Sequential edits to a nanobody against a phage tail assembly protein

The target was the phage tail assembly protein from Brevundimonas, of which the sequence used may be a single domain.

Target sequence: MSDTELQSGDDEAPAFERGVDDNGRAWVKVPLQRPLQRADNKYDHVIVRAPLGSDYQGTSLSAIHQADYNALCVVIPRITEPVIHKQDLQRMPSDDLAMISGEVVAFLYTRAQRRQLGLTE

Starting nanobody sequence: QVQLVESGGGLVQSGDSLRLSCTASGRTLILLSMGWYRQAPGKRRELVADIMLFGGTIYADSVKGRFTISRDNTKDTVYLQMNSLKPEDTAVYYCNALSLDTLRYYWGKGTQVTVSS

Folding the sequences together gives this model.
Amino acid sequence: MSDTELQSGDDEAPAFERGVDDNGRAWVKVPLQRPLQRADNKYDHVIVRAPLGSDYQGTSLSAIHQADYNALCVVIPRITEPVIHKQDLQRMPSDDLAMISGEVVAFLYTRAQRRQLGLTE
Amino acid sequence: QVQLVESGGGLVQSGDSLRLSCTASGRTLILLSMGWYRQAPGKRRELVADIMLFGGTIYADSVKGRFTISRDNTKDTVYLQMNSLKPEDTAVYYCNALSLDTLRYYWGKGTQVTVSS
């Protein structure tokens, strides 16, 4: 077996690319199983940005914690580049929805809150 | 690191039920999501079901109404109850988790489920 088969201790997927933009807003690059088509461009990834308070208007943090579909349909279009519209979500493979949803929920936890819950130092 | 260990796979007949379980062990981490993916020969890996720490679930359309995901956060264990199994459910089932501590996804080694007609 070759080293490229990733035999043990290597069951973890490569980390998604993450960063902070010039304004201090965190983001994550989420690969898409089904690329988004926009005019002349095909996007095989989407940037998901940390929601600001206004991005939650019309829904609740509790609903987002539960990965409520209607709540996600409110927030995701506001925080994705390219914009993922509600119509895109309706056609989205469950794989892509699950990955994007997990990242959205993860943004609800700041580093301090993760430490308070015993998640990180 | 987190290690995910699956159990419960096997050979069953069409219409049977099977319950998979997956337990996370190793360093103490909070797993925001836990779930199941599957891969049949010659096909890409696909989501079966995912469950968030506080109970929100996502299911593939192909399994809605037949499969139920649940988790026991006190044991860091996720379960997949698979009812009304069909030959097209035949695949290797992989446990998956997203850690809030590391912001990384972890994968189990998989367990084979084979459904004969």

Every structure and every verdict on binding below was computed from models, and none was measured in the laboratory.

1. The first edit was Phe54Tyr, in CDR2 of the binder. In the parent, here the starting design, Phe54 packed against His65 in a helix of the target. The edit is predicted to be strongly damaging, and the parent was kept. The model gave no reliable placement for Tyr54, so its contacts cannot be read. Tyr is slightly larger than Phe, and the added hydroxyl may have fitted poorly beside His65.

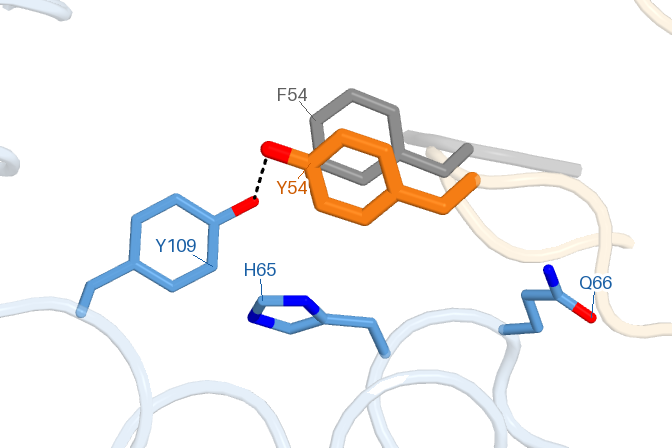
Close-up of Phe54Tyr with target residues His65, Gln66 and Tyr109; the old side chain is gray, the new one orange and the target's residues blue. Dashes in these pictures mark polar contacts in a single prediction; the text follows the consensus of the predictions, so the two can differ.

2. Asp101Glu was made in CDR3 of the binder. The Asp101 side chain hydrogen-bonded to the backbone of target Thr120, in a loop near the end of the chain, and also packed against that residue. The calculation strongly disfavored the edit, and the parent stayed as it was. Glu101 held no lasting contact with the target, the pose shifted, and binder Arg104 lost its packing on target Ala15. Charge was unchanged, so the greater length of Glu is the likelier cause.

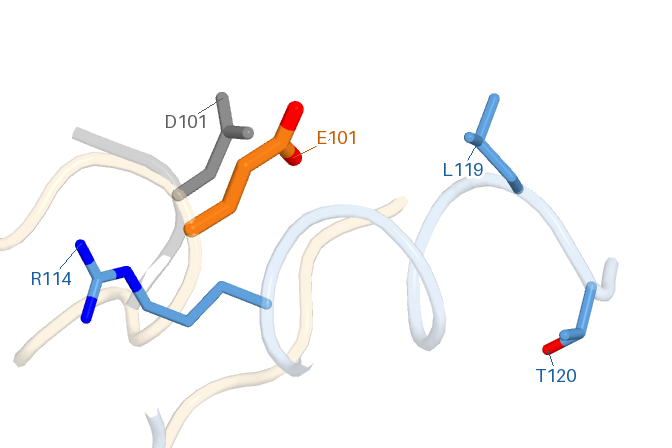
Close-up of Asp101Glu with target residues Arg114, Leu119 and Thr120.

3. Leu32Pro + Phe54His changed CDR1 and CDR2 together. Leu32 had packed on Val105 and Ala106 in a target helix, and Phe54 on His65. The pair is a better predicted binder, and both edits were carried into the new parent. Pro32 kept only the Ala106 contact. His54 packed on His65 and Tyr109, hydrogen-bonded to Tyr109, and made a backbone hydrogen bond to Gln66. The pose shifted: binder Met52 gained Val105 and Leu53 gained Tyr109, while Leu98 lost Gly102. The polar His probably suited this patch, but the trial does not separate its effect from that of Pro32.

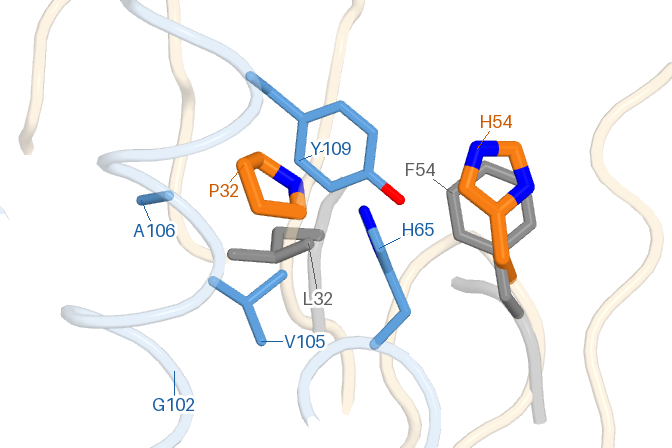
Close-up of Leu32Pro and Phe54His with target residues His65, Gly102, Val105, Ala106 and Tyr109.

4. Gly56Pro + Thr57Val altered two neighboring CDR2 residues. Both lay at the edge of the interface, Gly56 near target His65, Gln66 and Ala67, and Thr57 near the last two. Predicted affinity was far lower, and neither edit was kept. The modelled complex was too uncertain to show new contacts. The larger Pro may have crowded the site, but the two edits were not tested apart here.

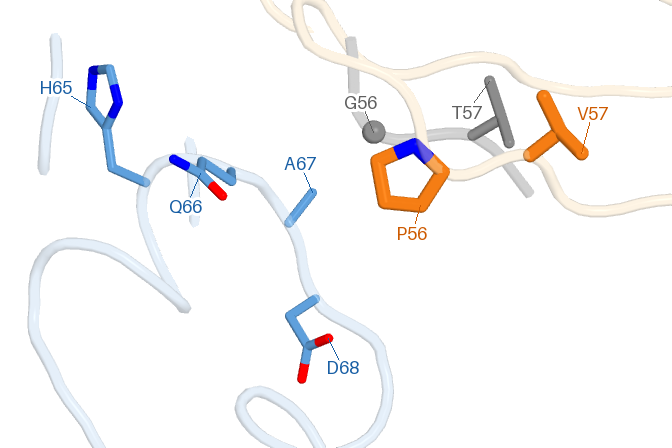
Close-up of Gly56Pro and Thr57Val with target residues His65, Gln66, Ala67 and Asp68.

5. Pro32Trp returned to CDR1, where Pro32 packed on target Ala106. Computed binding went down sharply, and the parent kept Pro32. No trustworthy position was found for Trp32. Its large aromatic side chain was probably too bulky for the space that Pro had occupied.

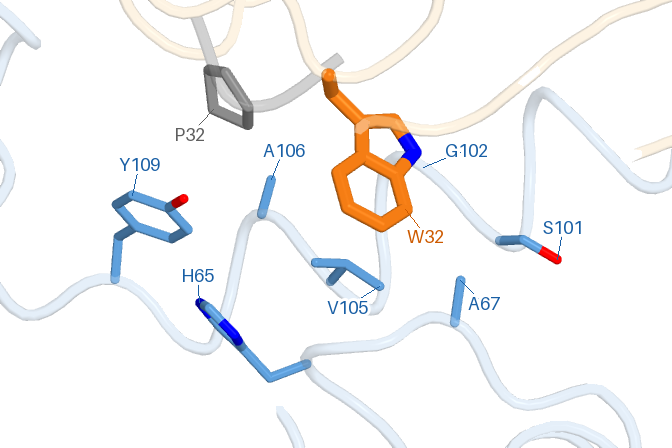
Close-up of Pro32Trp with target residues His65, Ala67, Ser101, Gly102, Val105, Ala106 and Tyr109.

6. Leu98Tyr was made in CDR3. Leu98 sat close to target Arg18, Gly102, Glu103 and Ala106 but had only slight contact with them. The variant is a far poorer predicted binder, and Leu98 was retained. This happened although Tyr98 hydrogen-bonded to Arg18 and Glu103 and packed on Glu103 and Ala106. The pose shifted, bringing Met52 onto Ala67 and adding backbone hydrogen bonds from Gly56 to Gln66 and from Tyr59 to Ser94. In exchange, Pro32 lost Ala106, Met52 lost Val105, and binder Tyr105 lost its hydrogen bond to Glu103. The bulkier, polar Tyr may have gained its own contacts at the expense of these.

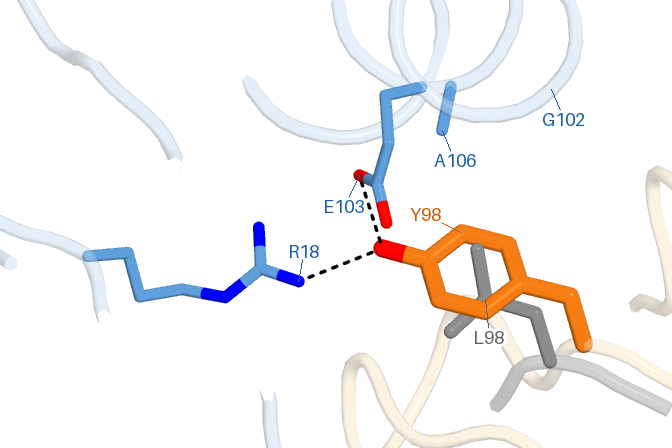
Close-up of Leu98Tyr with target residues Arg18, Glu103, Gly102 and Ala106.

7. Leu103Phe was also in CDR3. Leu103 packed on Arg18, in a target strand, and made a backbone hydrogen bond to it. The edit is predicted to be damaging, though less severely than the one before, and it was not carried forward. Phe103 preserved both contacts while the pose shifted. The listed contacts therefore do not explain the loss.

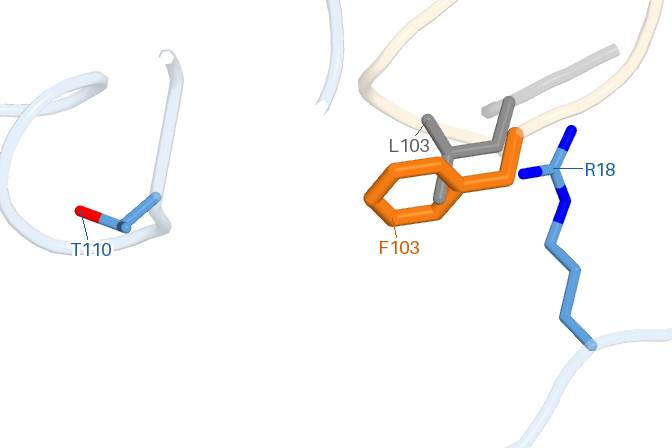
Close-up of Leu103Phe with target residues Arg18 and Thr110.

8. Met52Glu placed an acidic residue in the middle of CDR2. Met52 packed on Ser101, Gly102 and Val105 along a target helix. The calculation disfavored the change by a wide margin, and Met52 remained in the parent. The model could not settle on a pose for Glu52. A negative charge was probably a poor replacement for a nonpolar side chain facing Val105.

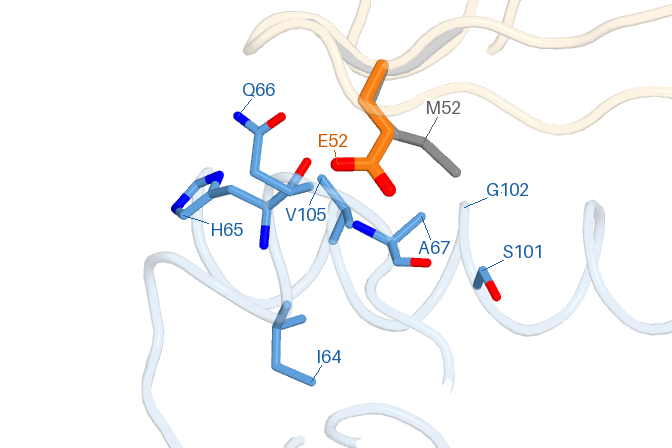
Close-up of Met52Glu, laid onto the earlier design's pose, with target residues Ile64, His65, Gln66, Ala67, Ser101, Gly102 and Val105.

9. Tyr59Gln lay near the end of CDR2, where Tyr59 only grazed target Ser94. The edit is predicted to be tolerated, with binding about the same, and the parent was left unchanged. Gln59 had the same marginal contact with Ser94. With so little touching the target, there was probably little to gain or lose.

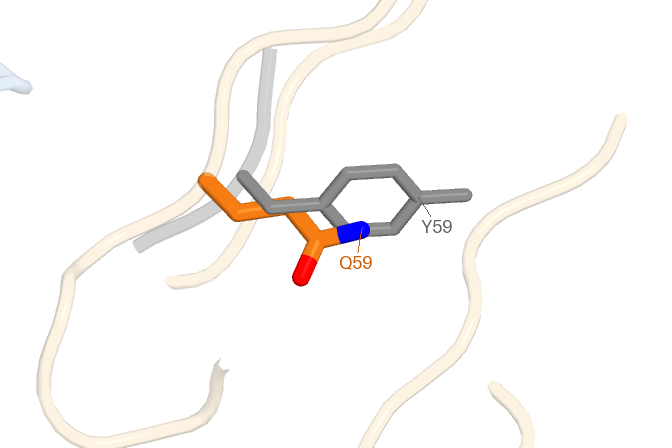
Close-up of Tyr59Gln, with no target residue near enough to be drawn.

10. Gly56Phe tested a large aromatic side chain in CDR2. Gly56 lay near His65, Gln66 and Ala67 of the target without packing firmly on any of them. Predicted affinity was lower, and Gly56 was kept. Phe56 packed on Ala67, but the pose shifted. The bulk of Phe may have disturbed the surrounding fit more than its one new contact helped.

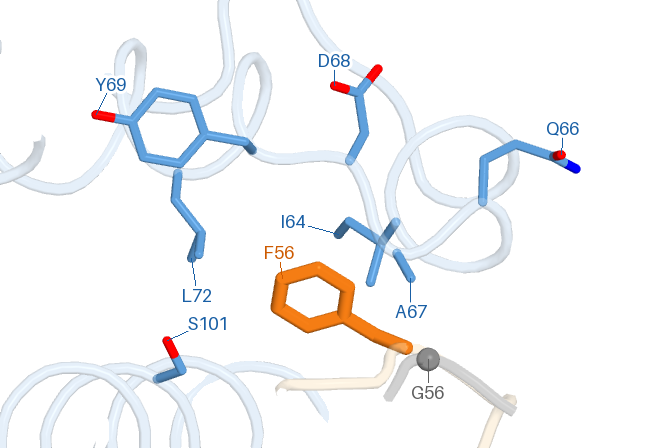
Close-up of Gly56Phe with target residues Ile64, Gln66, Ala67, Asp68, Tyr69, Leu72 and Ser101.

11. Gly56Ala tried the smallest possible side chain at the same position, again replacing a Gly that made only light contact with His65, Gln66 and Ala67. Computed binding dropped steeply, and the parent held. Ala56 packed on Ala67, and binder Trp107 gained Ala13, but the pose shifted and Met52 lost Val105. Ala scored below the much larger Phe, so size alone does not account for the results at this position.

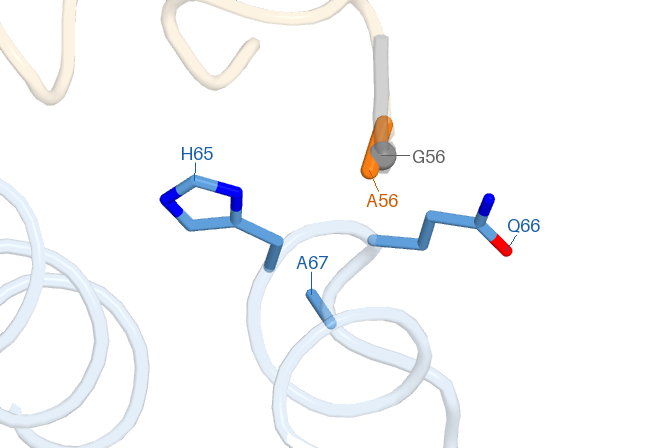
Close-up of Gly56Ala with target residues His65, Gln66 and Ala67.

12. Asp50Leu replaced an acidic residue at the start of CDR2. Asp50 packed on Ala98, in a target helix. The edit is predicted to be advantageous, and Leu50 was carried into the new parent. Leu50 still packed on Ala98, and Met52 gained a contact with Ala67. A nonpolar side chain is likely the better match for Ala98 than a charged one.

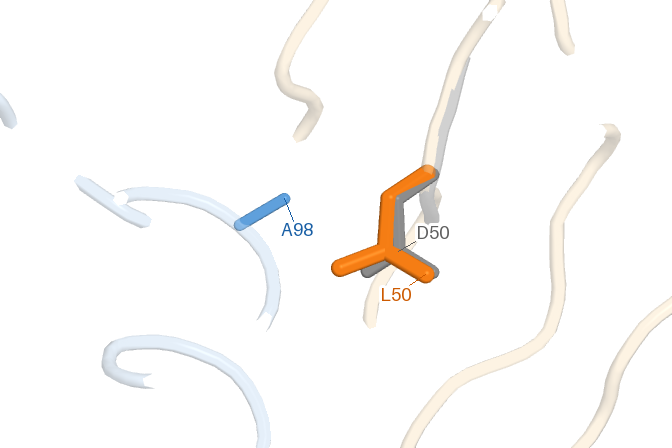
Close-up of Asp50Leu with target residue Ala98.

13. Pro32Leu restored the starting residue in CDR1, now within the altered design. Pro32 packed on Ala106 and Tyr109. The reversal was strongly disfavored by the calculation, so Pro32 stayed. Leu32 actually touched more of the target, packing on Val105, Ala106 and Tyr109. Elsewhere, Gly56 gained a backbone hydrogen bond to Gln66, Leu100 packed on Ala106, and the Arg104 side chain hydrogen-bonded to the backbone of Ala13. Met52, however, lost Ser101 and Gly102. The larger Leu may have displaced Met52, though the contacts alone do not account for so large a drop.

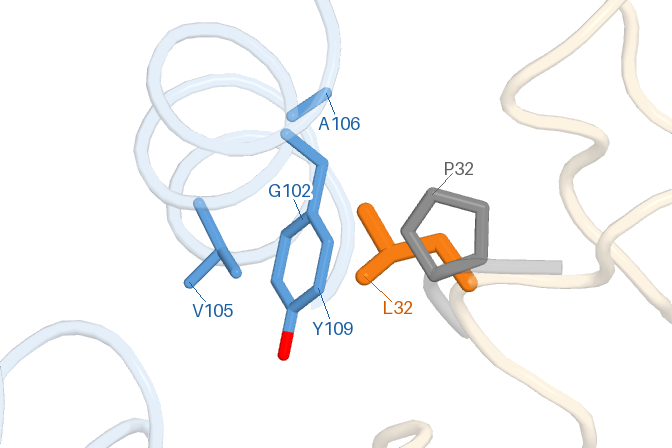
Close-up of Pro32Leu with target residues Gly102, Val105, Ala106 and Tyr109.

14. Gly56Leu put a branched nonpolar side chain at position 56, where Gly still only skimmed His65, Gln66 and Ala67. The result was a much poorer predicted binder, and the parent did not change. Leu56 packed on Ala67, Tyr69 and Leu72. At the same time Met52 lost Ala67, and His54 lost its backbone hydrogen bond to Gln66. The added side chain probably competed with these neighbors for space.

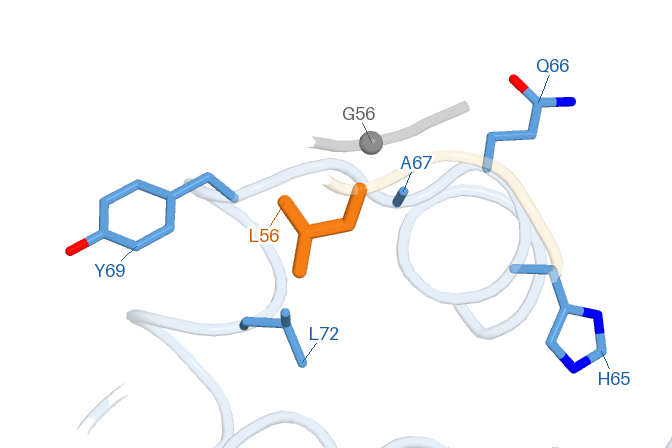
Close-up of Gly56Leu with target residues His65, Gln66, Ala67, Tyr69 and Leu72.

15. Leu53Asp exchanged a nonpolar CDR2 residue for an acidic one. Leu53 packed on Tyr109, in a target loop. The calculation found essentially no difference, and Leu53 was retained. Asp53 still packed on Tyr109 and also hydrogen-bonded to it, while His54 gained a hydrogen bond to His65. Tyr109 offers both an aromatic ring and a polar hydroxyl, which may be why either side chain was acceptable.

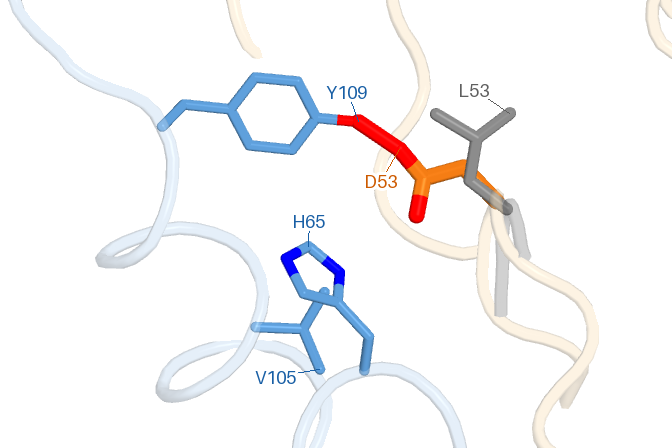
Close-up of Leu53Asp with target residues His65, Val105 and Tyr109.

16. Met52Asn + Thr102Tyr joined a CDR2 edit to a CDR3 edit. Met52 packed on Ala67, Ser101, Gly102 and Val105, whereas Thr102 had no lasting contact with the target. Together they are predicted to be severely damaging, and neither was adopted. No dependable pose emerged for either new residue. Losing the nonpolar Met side chain is a plausible cause, but the contribution of Tyr102 was not isolated.

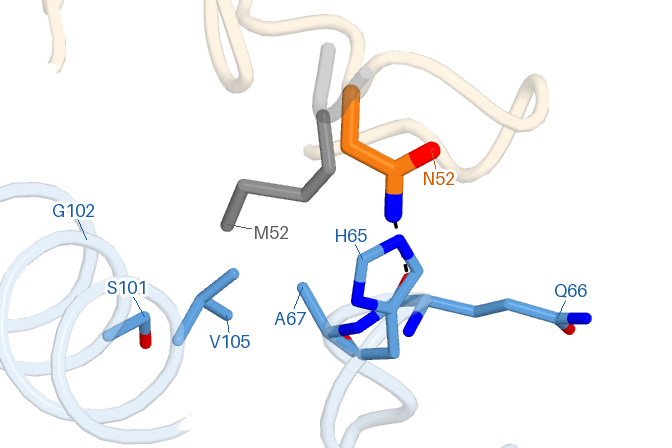
Close-up of Met52Asn with target residues His65, Gln66, Ala67, Ser101, Gly102 and Val105.

17. His54Phe + Leu98Tyr combined a return to the starting residue at position 54 with a CDR3 edit already tried alone. His54 packed on His65 and made a backbone hydrogen bond to Gln66; Leu98 lay lightly against Arg18, Gly102, Glu103 and Ala106. Predicted affinity fell heavily, and the parent was preserved. The new contacts could not be modelled with confidence. Leu98Tyr had been strongly disfavored by itself, so it may explain much of the loss, and the share due to Phe54 remains unknown.

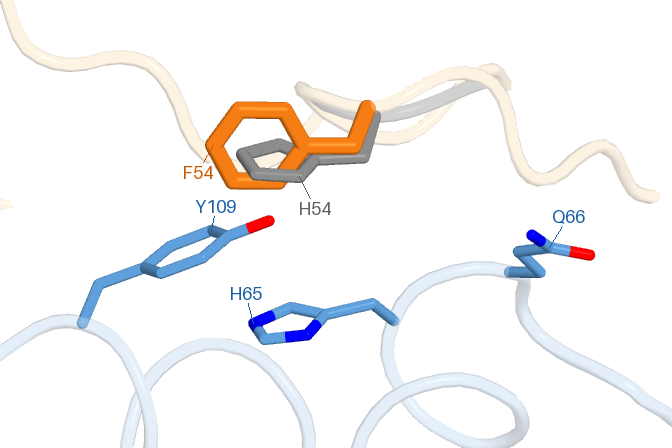
Close-up of His54Phe with target residues His65, Gln66 and Tyr109.

18. His54Glu placed an acidic residue at the same CDR2 position, where His54 packed on His65 and made a backbone hydrogen bond to Gln66. Computed binding went up, and Glu54 entered the parent. Glu54 kept both contacts, and Leu100 gained a backbone hydrogen bond to Arg114. The negative charge of Glu may suit the neighboring His65, which can carry a positive charge.

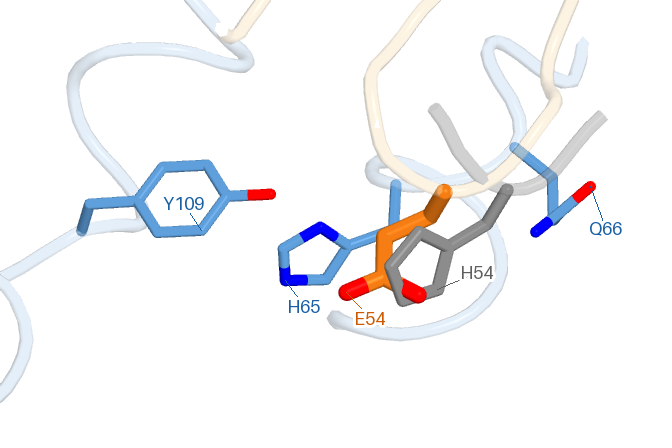
Close-up of His54Glu with target residues His65, Gln66 and Tyr109.

The best design overall was the parent left after trial 18, carrying Leu32Pro, Asp50Leu and Phe54Glu relative to the start. It is predicted to bind far better than the starting nanobody.

Final nanobody sequence: QVQLVESGGGLVQSGDSLRLSCTASGRTLILPSMGWYRQAPGKRRELVALIMLEGGTIYADSVKGRFTISRDNTKDTVYLQMNSLKPEDTAVYYCNALSLDTLRYYWGKGTQVTVSS

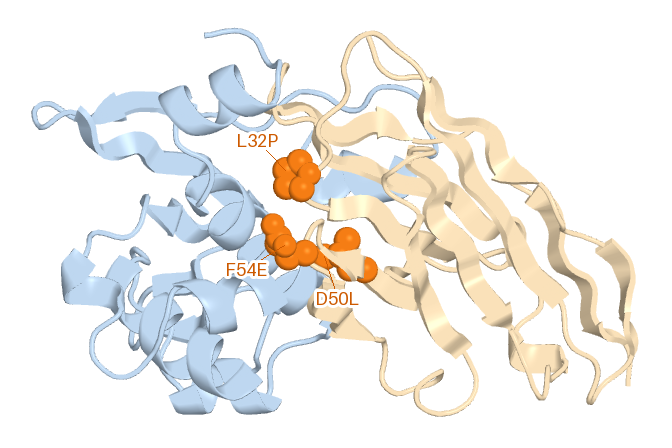
The whole final complex, with the target pale blue, the binder pale orange and the side chains that differ from the start as orange spheres.

What this target wants from a binder

The predictions favor a mostly nonpolar CDR2 surface against the target helices, with an acidic residue at one edge. At position 50, Leu was preferred to Asp beside Ala98. At position 52, Met should be kept against Ala67, Ser101, Gly102 and Val105: Glu was strongly disfavored, and Asn was too, though only alongside Thr102Tyr. At position 54, next to His65 and Gln66, Glu was preferred to His, while Tyr in place of the original Phe was damaging. Position 56 should remain Gly, since Ala, Leu and Phe each lowered predicted binding, as did Pro when paired with Thr57Val.

In CDR1, compact Pro32 beside Ala106 was favored over Leu and Trp in the later designs. In CDR3, the predictions support keeping Leu98 rather than Tyr, Asp101 rather than Glu, and Leu103 rather than Phe. Positions 53 and 59 were more permissive, accepting Asp and Gln respectively. Arg44, which hydrogen-bonds to Gln33, and Tyr105, which packs on Phe16 and Met99 and hydrogen-bonds to Glu103, were never varied; their contacts suggest keeping them, but no trial tested this.

The broader caution is that new contacts did not guarantee a better prediction. Tyr98, Leu32 and Leu56 all gained contacts of their own while others were lost elsewhere, so an edit here is best judged by the whole interface.